Sequence changes in a two-helix minibinder against OLC1v1001544C1

The target is OLC1v1001544C1, a protein from the plant Oldenlandia corymbosa var. corymbosa.

Target sequence: MSTPEKIQEKIAMEIYFAKKLRKEIQRVKELQRKNDEKEALILIGEMEAGIIKAQDLDLRQTELTRAFVKNMLKSLEDHKKQEENKEGVQSNAVPAQGNEDGN

Starting binder sequence: MSEEEALRIAKAFLELEIEFLRILMRALEEGDEEKADRVAEALERVLREGDEAGDPDAQIERIREFAEAIEEFR

A model of the two together, with the target as the first chain:
Amino acid sequence: MSTPEKIQEKIAMEIYFAKKLRKEIQRVKELQRKNDEKEALILIGEMEAGIIKAQDLDLRQTELTRAFVKNMLKSLEDHKKQEENKEGVQSNAVPAQGNEDGN
Amino acid sequence: MSEEEALRIAKAFLELEIEFLRILMRALEEGDEEKADRVAEALERVLREGDEAGDPDAQIERIREFAEAIEEFR
């Protein structure tokens, strides 16, 4: 017969392993992201220096380098959008710190 | 389309994307906002079309058009 204590132990163990697995997956994803970024920077630098050409890359290197360019453009566009929003907010109104008191 | 041809096309788009990015960064450093806006728009188009599935001959023609456009910005 299963006891409530054995059932609780099994559930607790399953929760522990699921959390550990999730944390390990996130760690691997972050390491992969950092490695891809570093590899893209190295490859771009080598292409700028004439050490390699884009045609020397394999599919994986091509894809991760293209993703880096996309992320860079997105970052530049996001920065510009933040500047536009800042100007629009200032031109519309300057929120007072006491807005909640209804003055 | 063969895997070799698809890879060759992807590499050609990458070469253009890196060159447009370089020109964009230089325009931003120089404070040339009009040039930076035009180059950023062109780079967005190159990136988008490089991701699209399509006829290889059409993609090669787009690459040729982008290569001509980049000379305008140099």

Every structure and every change in binding described here was computed by a model that scores predicted interfaces; nothing was measured, and whether any of these designs really binds is unknown.

The first mutant carried a single substitution, L24R, in the starting design, which served as the first parent sequence. The effect of L24R on predicted binding was detrimental. In the parent sequence, L24 sat on helix 1 of the binder and packed against the target's L76, one greasy side chain against another. The model could not place the mutant reliably, so the new contacts of R24 are unknown. A likely reason for the loss is that arginine brings a positive charge to a spot where leucine had met a nonpolar partner. The parent sequence stayed as it was.

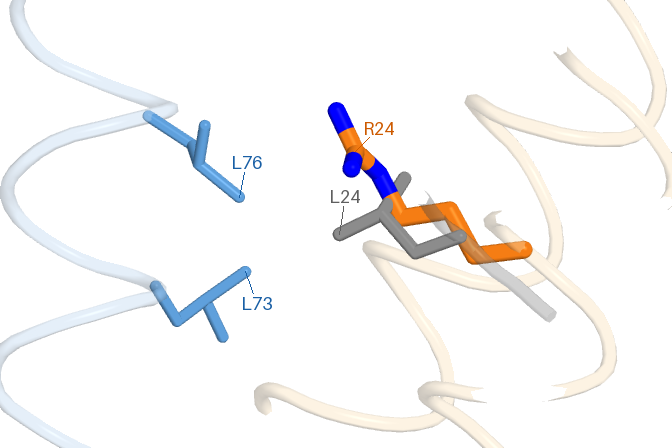
Close-up of L24R, with the old side chain in gray, the new one in orange and target residues L73 and L76 in blue. Only one of the repeated predictions is pictured each time, with dashes for its possible hydrogen bonds; only those that persist from model to model count as bonds in the text.

The second mutant combined K11L on helix 1 with D37E on helix 2. The model suggested that K11L/D37E left affinity for the target lower than before. K11 had packed on the target's A54, Q55 and L57, and its side chain had hydrogen-bonded to the backbone of Q55 and L57. D37 had formed a salt bridge with the target's K80. No dependable structure came out for the mutant. Leucine has no polar group with which to replace the lysine's hydrogen bonds, which may explain part of the loss, while glutamate at least keeps the negative charge of D37. Since the two changes were made together, their shares cannot be separated. The parent sequence was kept.

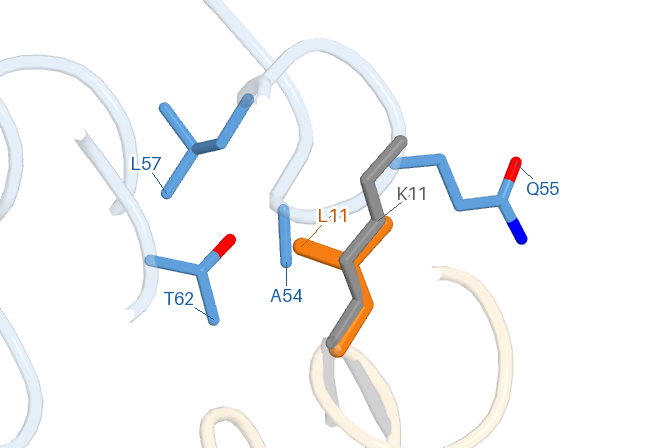
Close-up of K11L, drawn with target residues A54, Q55, L57 and T62.

Next came L14F on helix 1 together with D51E on helix 2. Under L14F/D51E, predicted affinity for the target went down by a large margin. L14 had packed on the target's T62, T65 and R66, and D51 had made salt bridges with R66 and K70. The mutant's own contacts could not be modelled with confidence. D51E preserves the charge, whereas L14F puts a bulkier ring where leucine had been, so crowding at position 14 is one possible cause. The pair does not prove it, and neither change was carried forward.

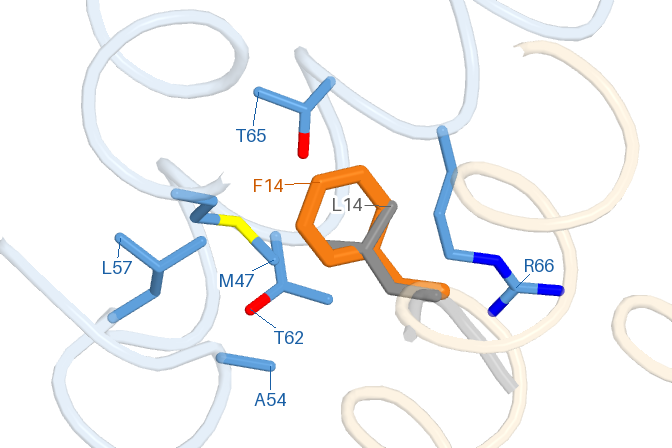
Close-up of L14F, drawn with target residues M47, A54, L57, T62, T65 and R66.

The fourth mutant changed two positions on helix 2, A40M and L47F. For the A40M/L47F variant, the predicted strength of binding grew by a large margin. A40 had hardly reached the target's L73, but M40 packed on L73, L76 and E77. F47 kept the packing of L47 on V69, K70 and L73, though the backbone hydrogen bond from this position to R66 was gone. Elsewhere, E15 gained packing on A54, while L7 lost its contact with D58 and D51 lost its salt bridge with R66. The larger nonpolar surface at position 40 probably helped, but the phenylalanine may have contributed too. Both substitutions were carried forward, and this mutant became the new parent sequence.

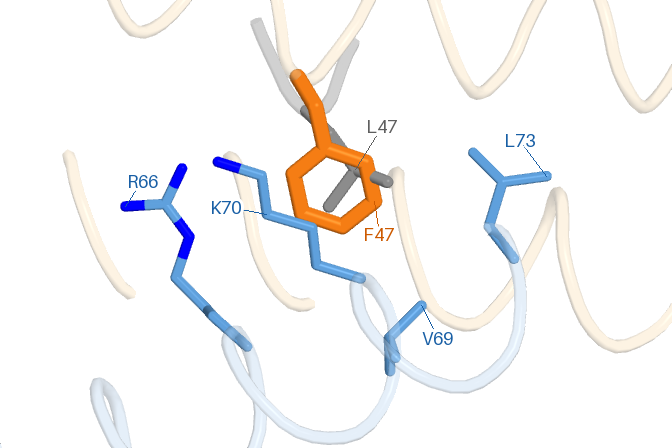
Close-up of L47F, drawn with target residues R66, V69, K70 and L73.

The fifth mutant placed an aromatic residue on helix 1 with A10Y. The effect of A10Y on predicted binding was detrimental. A10 had only grazed the target's T62 and R66, while Y10 packed on L59, T62, E63 and R66. D51 also regained its salt bridge with R66, and F47 packed on R66. Against these gains, M40 gave up its packing on L73 and turned to K80. That shift may have cost something, but the contacts as a whole do not clearly account for the result. The substitution was dropped.

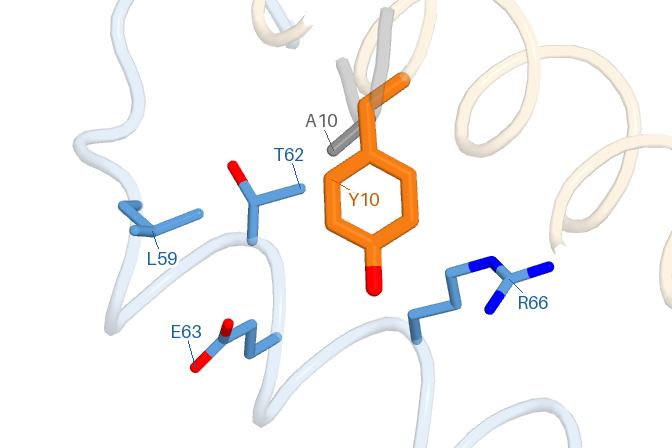
Close-up of A10Y in the parent sequence with I18, drawn with target residues L59, T62, E63 and R66.

The sixth mutant tested L43N on helix 2. The model suggested that L43N left affinity for the target lower than before. L43 had packed on the target's L73, whereas N43 made only slight contact with it. The changes spread further: M40 lost L73 and L76 and packed on K80 instead, E17 stopped packing on R66, and D37 came close to E84, a residue of like charge. L21 did gain packing on L73. The simplest inference is that a polar asparagine is a poor match for a nonpolar leucine. L43 therefore remained in the parent sequence.

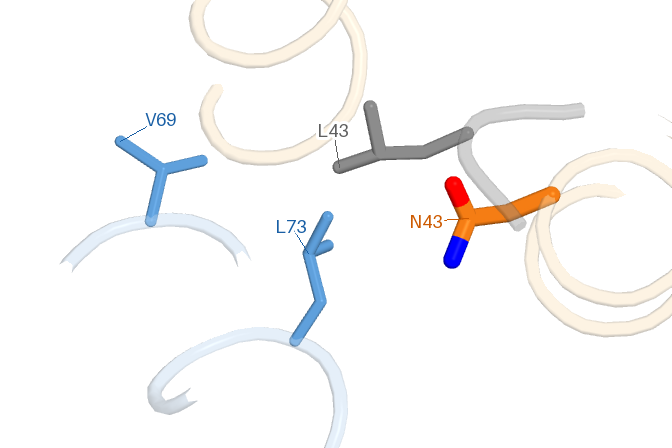
Close-up of L43N, drawn with target residues V69 and L73.

The seventh mutant made four changes at once: I18T on helix 1, and D37M, L43A and E44I on helix 2. Under I18T/D37M/L43A/E44I, predicted affinity for the target went down by a large margin. In the parent sequence, I18 had packed on M47, D37 had held a salt bridge with K80, L43 had packed on L73, and E44 had lightly touched L73 and E77. The mutant's binding arrangement was too uncertain to read. Methionine cannot keep the charge pairing of D37, and alanine offers less nonpolar surface than L43, so several losses may have added up. None can be singled out, and all four were discarded.

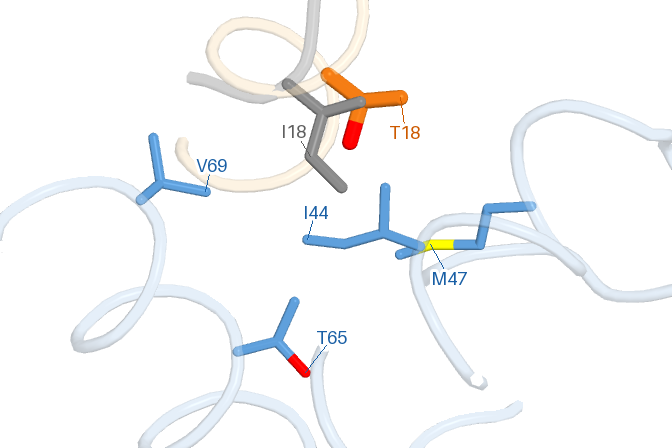
Close-up of I18T, drawn with target residues I44, M47, T65 and V69.

The eighth mutant returned to position 18 alone, with I18V. For the I18V variant, the predicted strength of binding grew. I18 had packed on the target's M47, and the slightly smaller V18 packed on both M47 and I44. L14, nearby on helix 1, also gained packing on M47. Valine stays nonpolar, so it suits these two nonpolar partners, and its smaller size may have let the surfaces settle together better. I18V was carried forward into a new parent sequence.

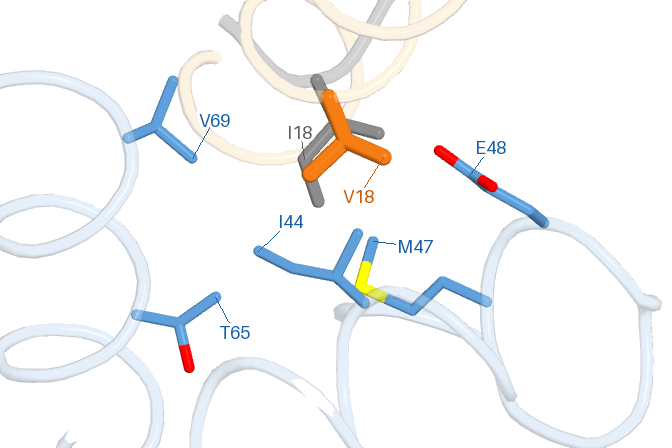
Close-up of I18V, drawn with target residues I44, M47, E48, T65 and V69.

The ninth mutant paired E17L on helix 1 with E44R on helix 2. The effect of E17L/E44R on predicted binding was strongly detrimental. E17 had formed a salt bridge with the target's R66, and L17 made only faint contact with R66 and V69. Position 44 moved the other way: E44 had made little contact with L73 and E77, but R44 formed a salt bridge with E77. D51 switched its salt bridge from K70 to R66, and V18 lost I44. Losing the negative charge opposite R66 is a plausible cause, one that the new pairing at position 44 did not offset. The parent sequence was unchanged.

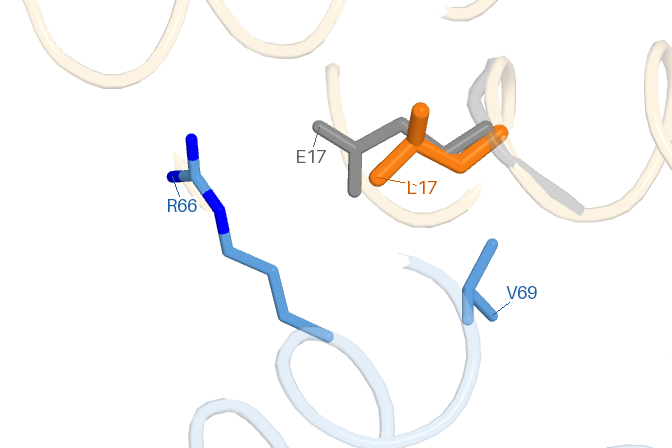
Close-up of E17L, drawn with target residues R66 and V69.

The tenth mutant tried A10Y again, now in the parent sequence with V18. The model suggested that A10Y left affinity for the target about where it was. Y10 again packed on L59, T62, E63 and R66, where A10 had only brushed T62 and R66. The backbone of R8 gained a hydrogen bond to Q55, and F47 gained packing on R66. In exchange, L14 lost M47, and E44 came near E77, which has the same charge. These gains and losses may roughly cancel. The two trials of A10Y show that more contact does not guarantee a better prediction, and that an outcome can depend on the surrounding sequence. A10 was retained.

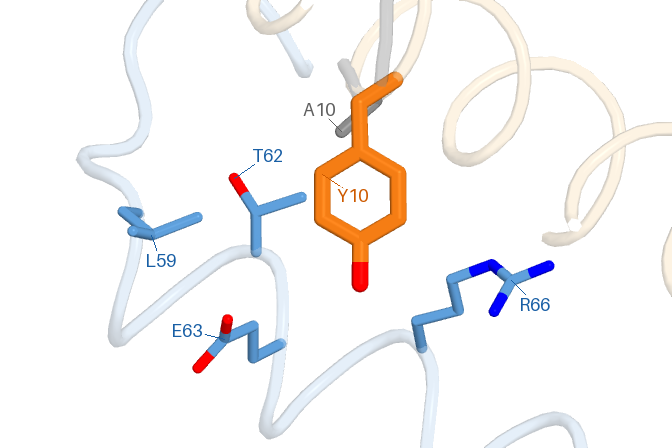
Close-up of A10Y in the parent sequence with V18, drawn with target residues L59, T62, E63 and R66.

The eleventh mutant changed two helix 1 positions, L14Q and E17M. Under L14Q/E17M, predicted affinity for the target went down by a large margin. L14 had packed on M47, A54, T62, T65 and R66, and E17 had held its salt bridge with R66. No trustworthy set of new contacts was available. Methionine is uncharged and cannot replace that salt bridge, which may be part of the reason, but the effect of glutamine at position 14 cannot be separated from it. Both were rejected.

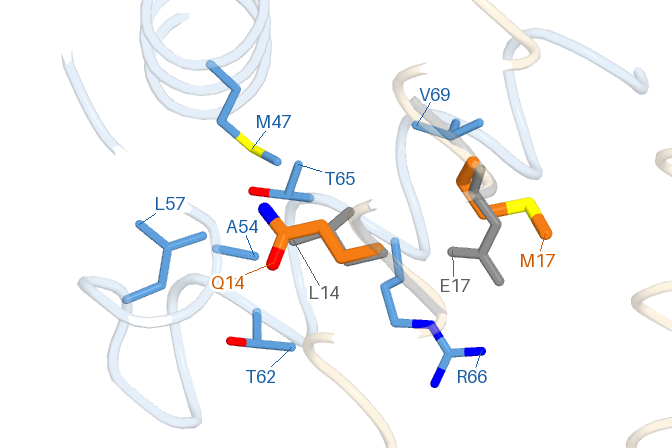
Close-up of L14Q and E17M laid onto the earlier design's pose, drawn with target residues M47, A54, L57, T62, T65, R66 and V69.

The twelfth mutant joined E17D to V18I, which restored the original isoleucine. For the E17D/V18I variant, the predicted strength of binding shrank by a large margin. D17 kept the salt bridge with R66 and even packed on V69. I18, however, packed on M47 without I44, L14 lost M47, R22 lost E48, and M40 lost L73. D37 also came close to E84, of like charge. Aspartate is shorter than glutamate, so keeping the charge may not be enough if the rest of the interface has to shift. The parent sequence kept E17 and V18.

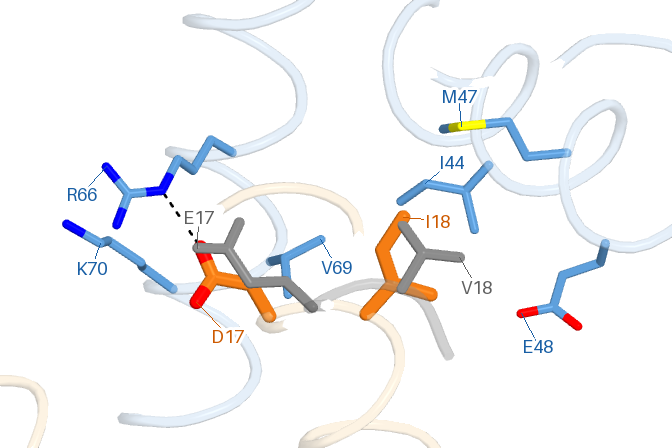
Close-up of V18I and E17D, drawn with target residues I44, M47, E48, R66, V69 and K70.

The thirteenth mutant carried K11L, L14S and V18N on helix 1 and D37E on helix 2. The effect of K11L/L14S/V18N/D37E on predicted binding was strongly detrimental. K11 had packed on A54 and Q55 and hydrogen-bonded through its side chain to the backbone of Q55 and L57. L14 had touched five target residues, V18 had packed on I44 and M47, and D37 had paired with K80. The mutant's interface could not be resolved. Polar asparagine is a doubtful partner for I44 and M47, but with four changes the blame cannot be assigned. None was kept.

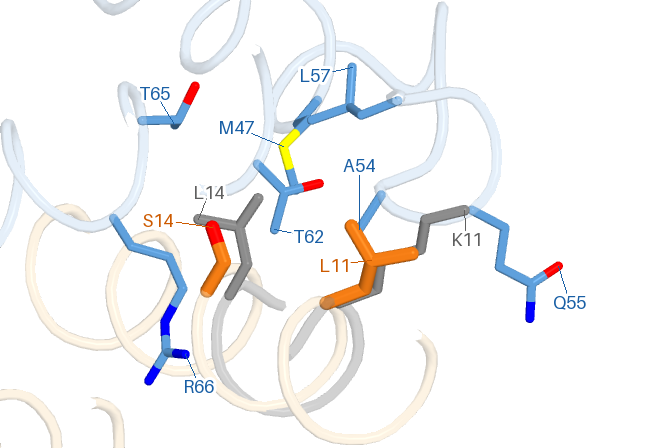
Close-up of L14S and K11L laid onto the earlier design's pose, drawn with target residues M47, A54, Q55, L57, T62, T65 and R66.

The fourteenth mutant placed four changes on helix 1: A10Y, F13Y, L14A and E17A. The model suggested that A10Y/F13Y/L14A/E17A left affinity for the target far lower than before. F13 had packed on R66, L14 had packed on a group of residues that included R66, and E17 had formed a salt bridge with it. The new contacts were not predicted clearly enough to interpret. Because A10Y alone had been neutral in this same parent sequence, the loss probably came from the other changes or from their combination. Alanine at 17 removes the charge that had faced R66. The parent sequence stood.

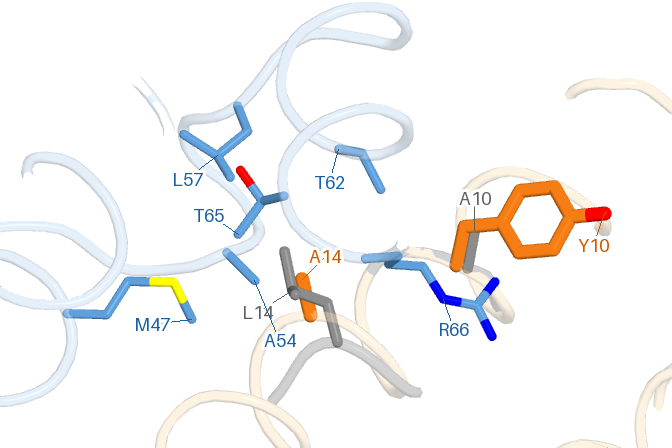
Close-up of L14A and A10Y laid onto the earlier design's pose, drawn with target residues M47, A54, L57, T62, T65 and R66.

The fifteenth mutant combined L14D, E15W and E17W on helix 1 with L43D on helix 2. Under L14D/E15W/E17W/L43D, predicted affinity for the target went down by a large margin. E15 had packed on M47 and A54, and its side chain had hydrogen-bonded to the backbone of A54. E17 had paired with R66, and L43 had packed on L73. The model gave no reliable view of the replacements. A charged aspartate facing nonpolar L73 is unlikely to suit it, though the other three changes may matter as much. All four were set aside.

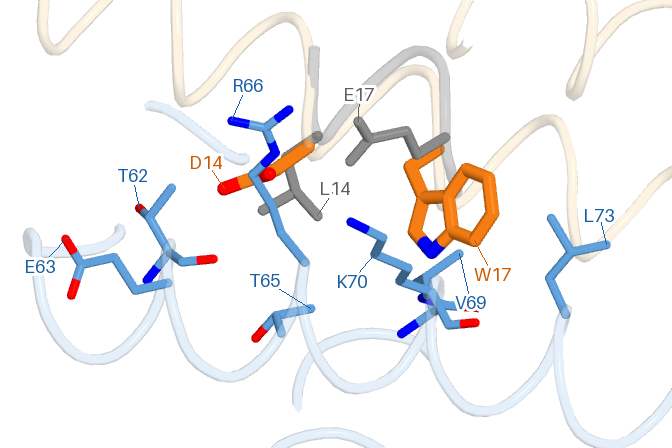
Close-up of L14D and E17W laid onto the earlier design's pose, drawn with target residues T62, E63, T65, R66, V69, K70 and L73.

The sixteenth mutant made two more changes on helix 1, L14Y and L28P. For the L14Y/L28P variant, the predicted strength of binding shrank by a large margin. L14 had its broad packing around T62, T65 and R66, and L28 had packed on L76. Where the new side chains would sit remained unclear. Tyrosine is larger than leucine and adds a polar group, which may not suit position 14, but the proline could equally be responsible. The parent sequence kept both leucines.

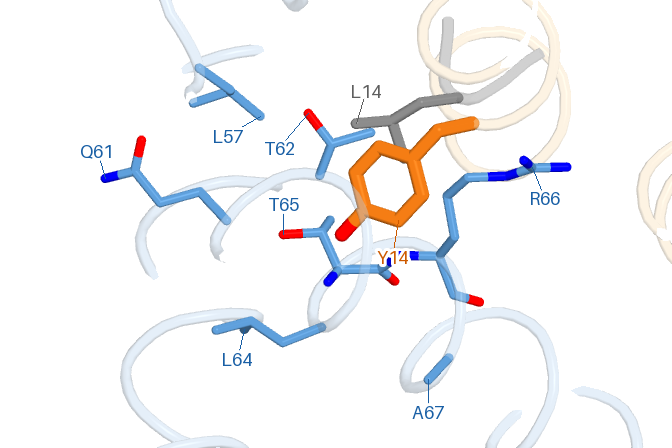
Close-up of L14Y laid onto the earlier design's pose, drawn with target residues L57, Q61, T62, L64, T65, R66 and A67.

The seventeenth mutant carried K11R, L14A and R22L on helix 1 and E44R on helix 2. The effect of K11R/L14A/R22L/E44R on predicted binding was favorable. R11 kept the lysine's packing on A54 and Q55 and its side-chain hydrogen bonds to the backbone of Q55 and L57. A14 kept only R66 from the wider set that L14 had touched, and L22 still packed on E48. R44 formed a salt bridge with E77, while E17 and L43 each gained packing on V69. The opposite charges of R44 and E77 offer a reasonable explanation, but the four changes were not tested apart. All were carried forward.

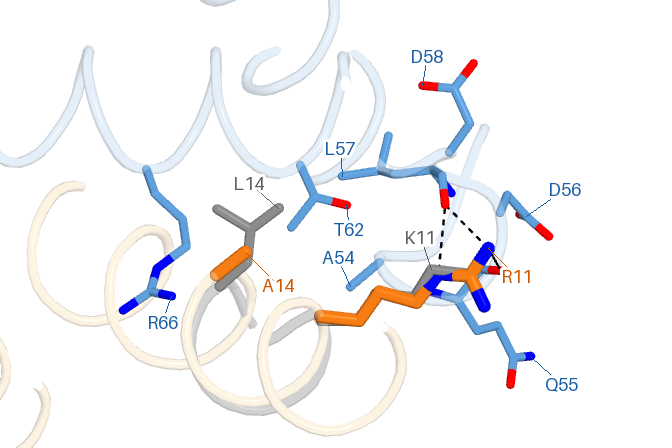
Close-up of K11R and L14A, drawn with target residues A54, Q55, D56, L57, D58, T62 and R66.

This last mutant was the best design overall, predicted to bind far better than the starting one. It differs from the start by K11R, L14A, I18V, R22L, A40M, E44R and L47F.

Final binder sequence: MSEEEALRIARAFAELEVEFLLILMRALEEGDEEKADRVMEALRRVFREGDEAGDPDAQIERIREFAEAIEEFR

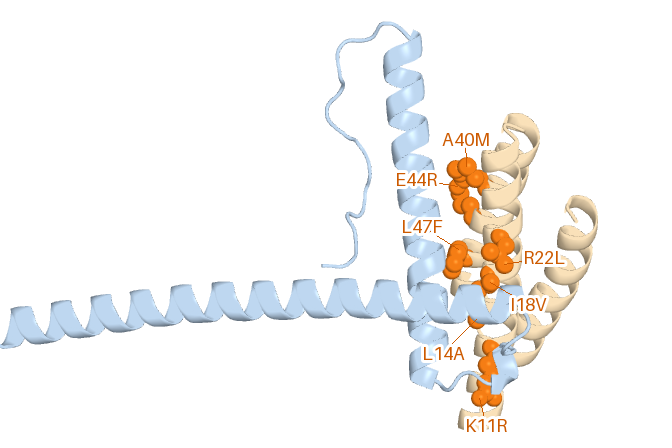
The whole final complex, with the target in pale blue, the binder in pale orange and the side chains that differ from the start as orange spheres.

Taken together, the predictions favor a binder that offers this target a nonpolar core with matched charges around it. The target's L73 and L76 call for nonpolar side chains from L24, M40, L43 and F47. Arginine at 24 and asparagine at 43 each lowered predicted affinity on their own, so polar or charged residues are best avoided there. Position 18, facing I44 and M47, favors valine, the only change there tested alone that helped.

The charged residues need partners of opposite sign. E17 faces R66, and every mutant that altered it fared far worse, including the one with aspartate, though always alongside other changes. D37 faces K80, and its replacements also appeared only in losing combinations. At position 11, a long, positively charged side chain that can reach the backbone of Q55 and L57 looks suitable, since arginine was accepted while leucine appeared only in mutants that lost. Arginine at 44 can pair with E77, but it did not rescue a mutant that had lost E17.

Position 14 is less settled. Phenylalanine, glutamine, serine, aspartate and tyrosine all appeared in losing mutants, while alanine appeared in one that lost and one that won, so its value seems to depend on what accompanies it. Position 10 carries a similar caution: tyrosine there added contacts without improving the prediction in either parent sequence.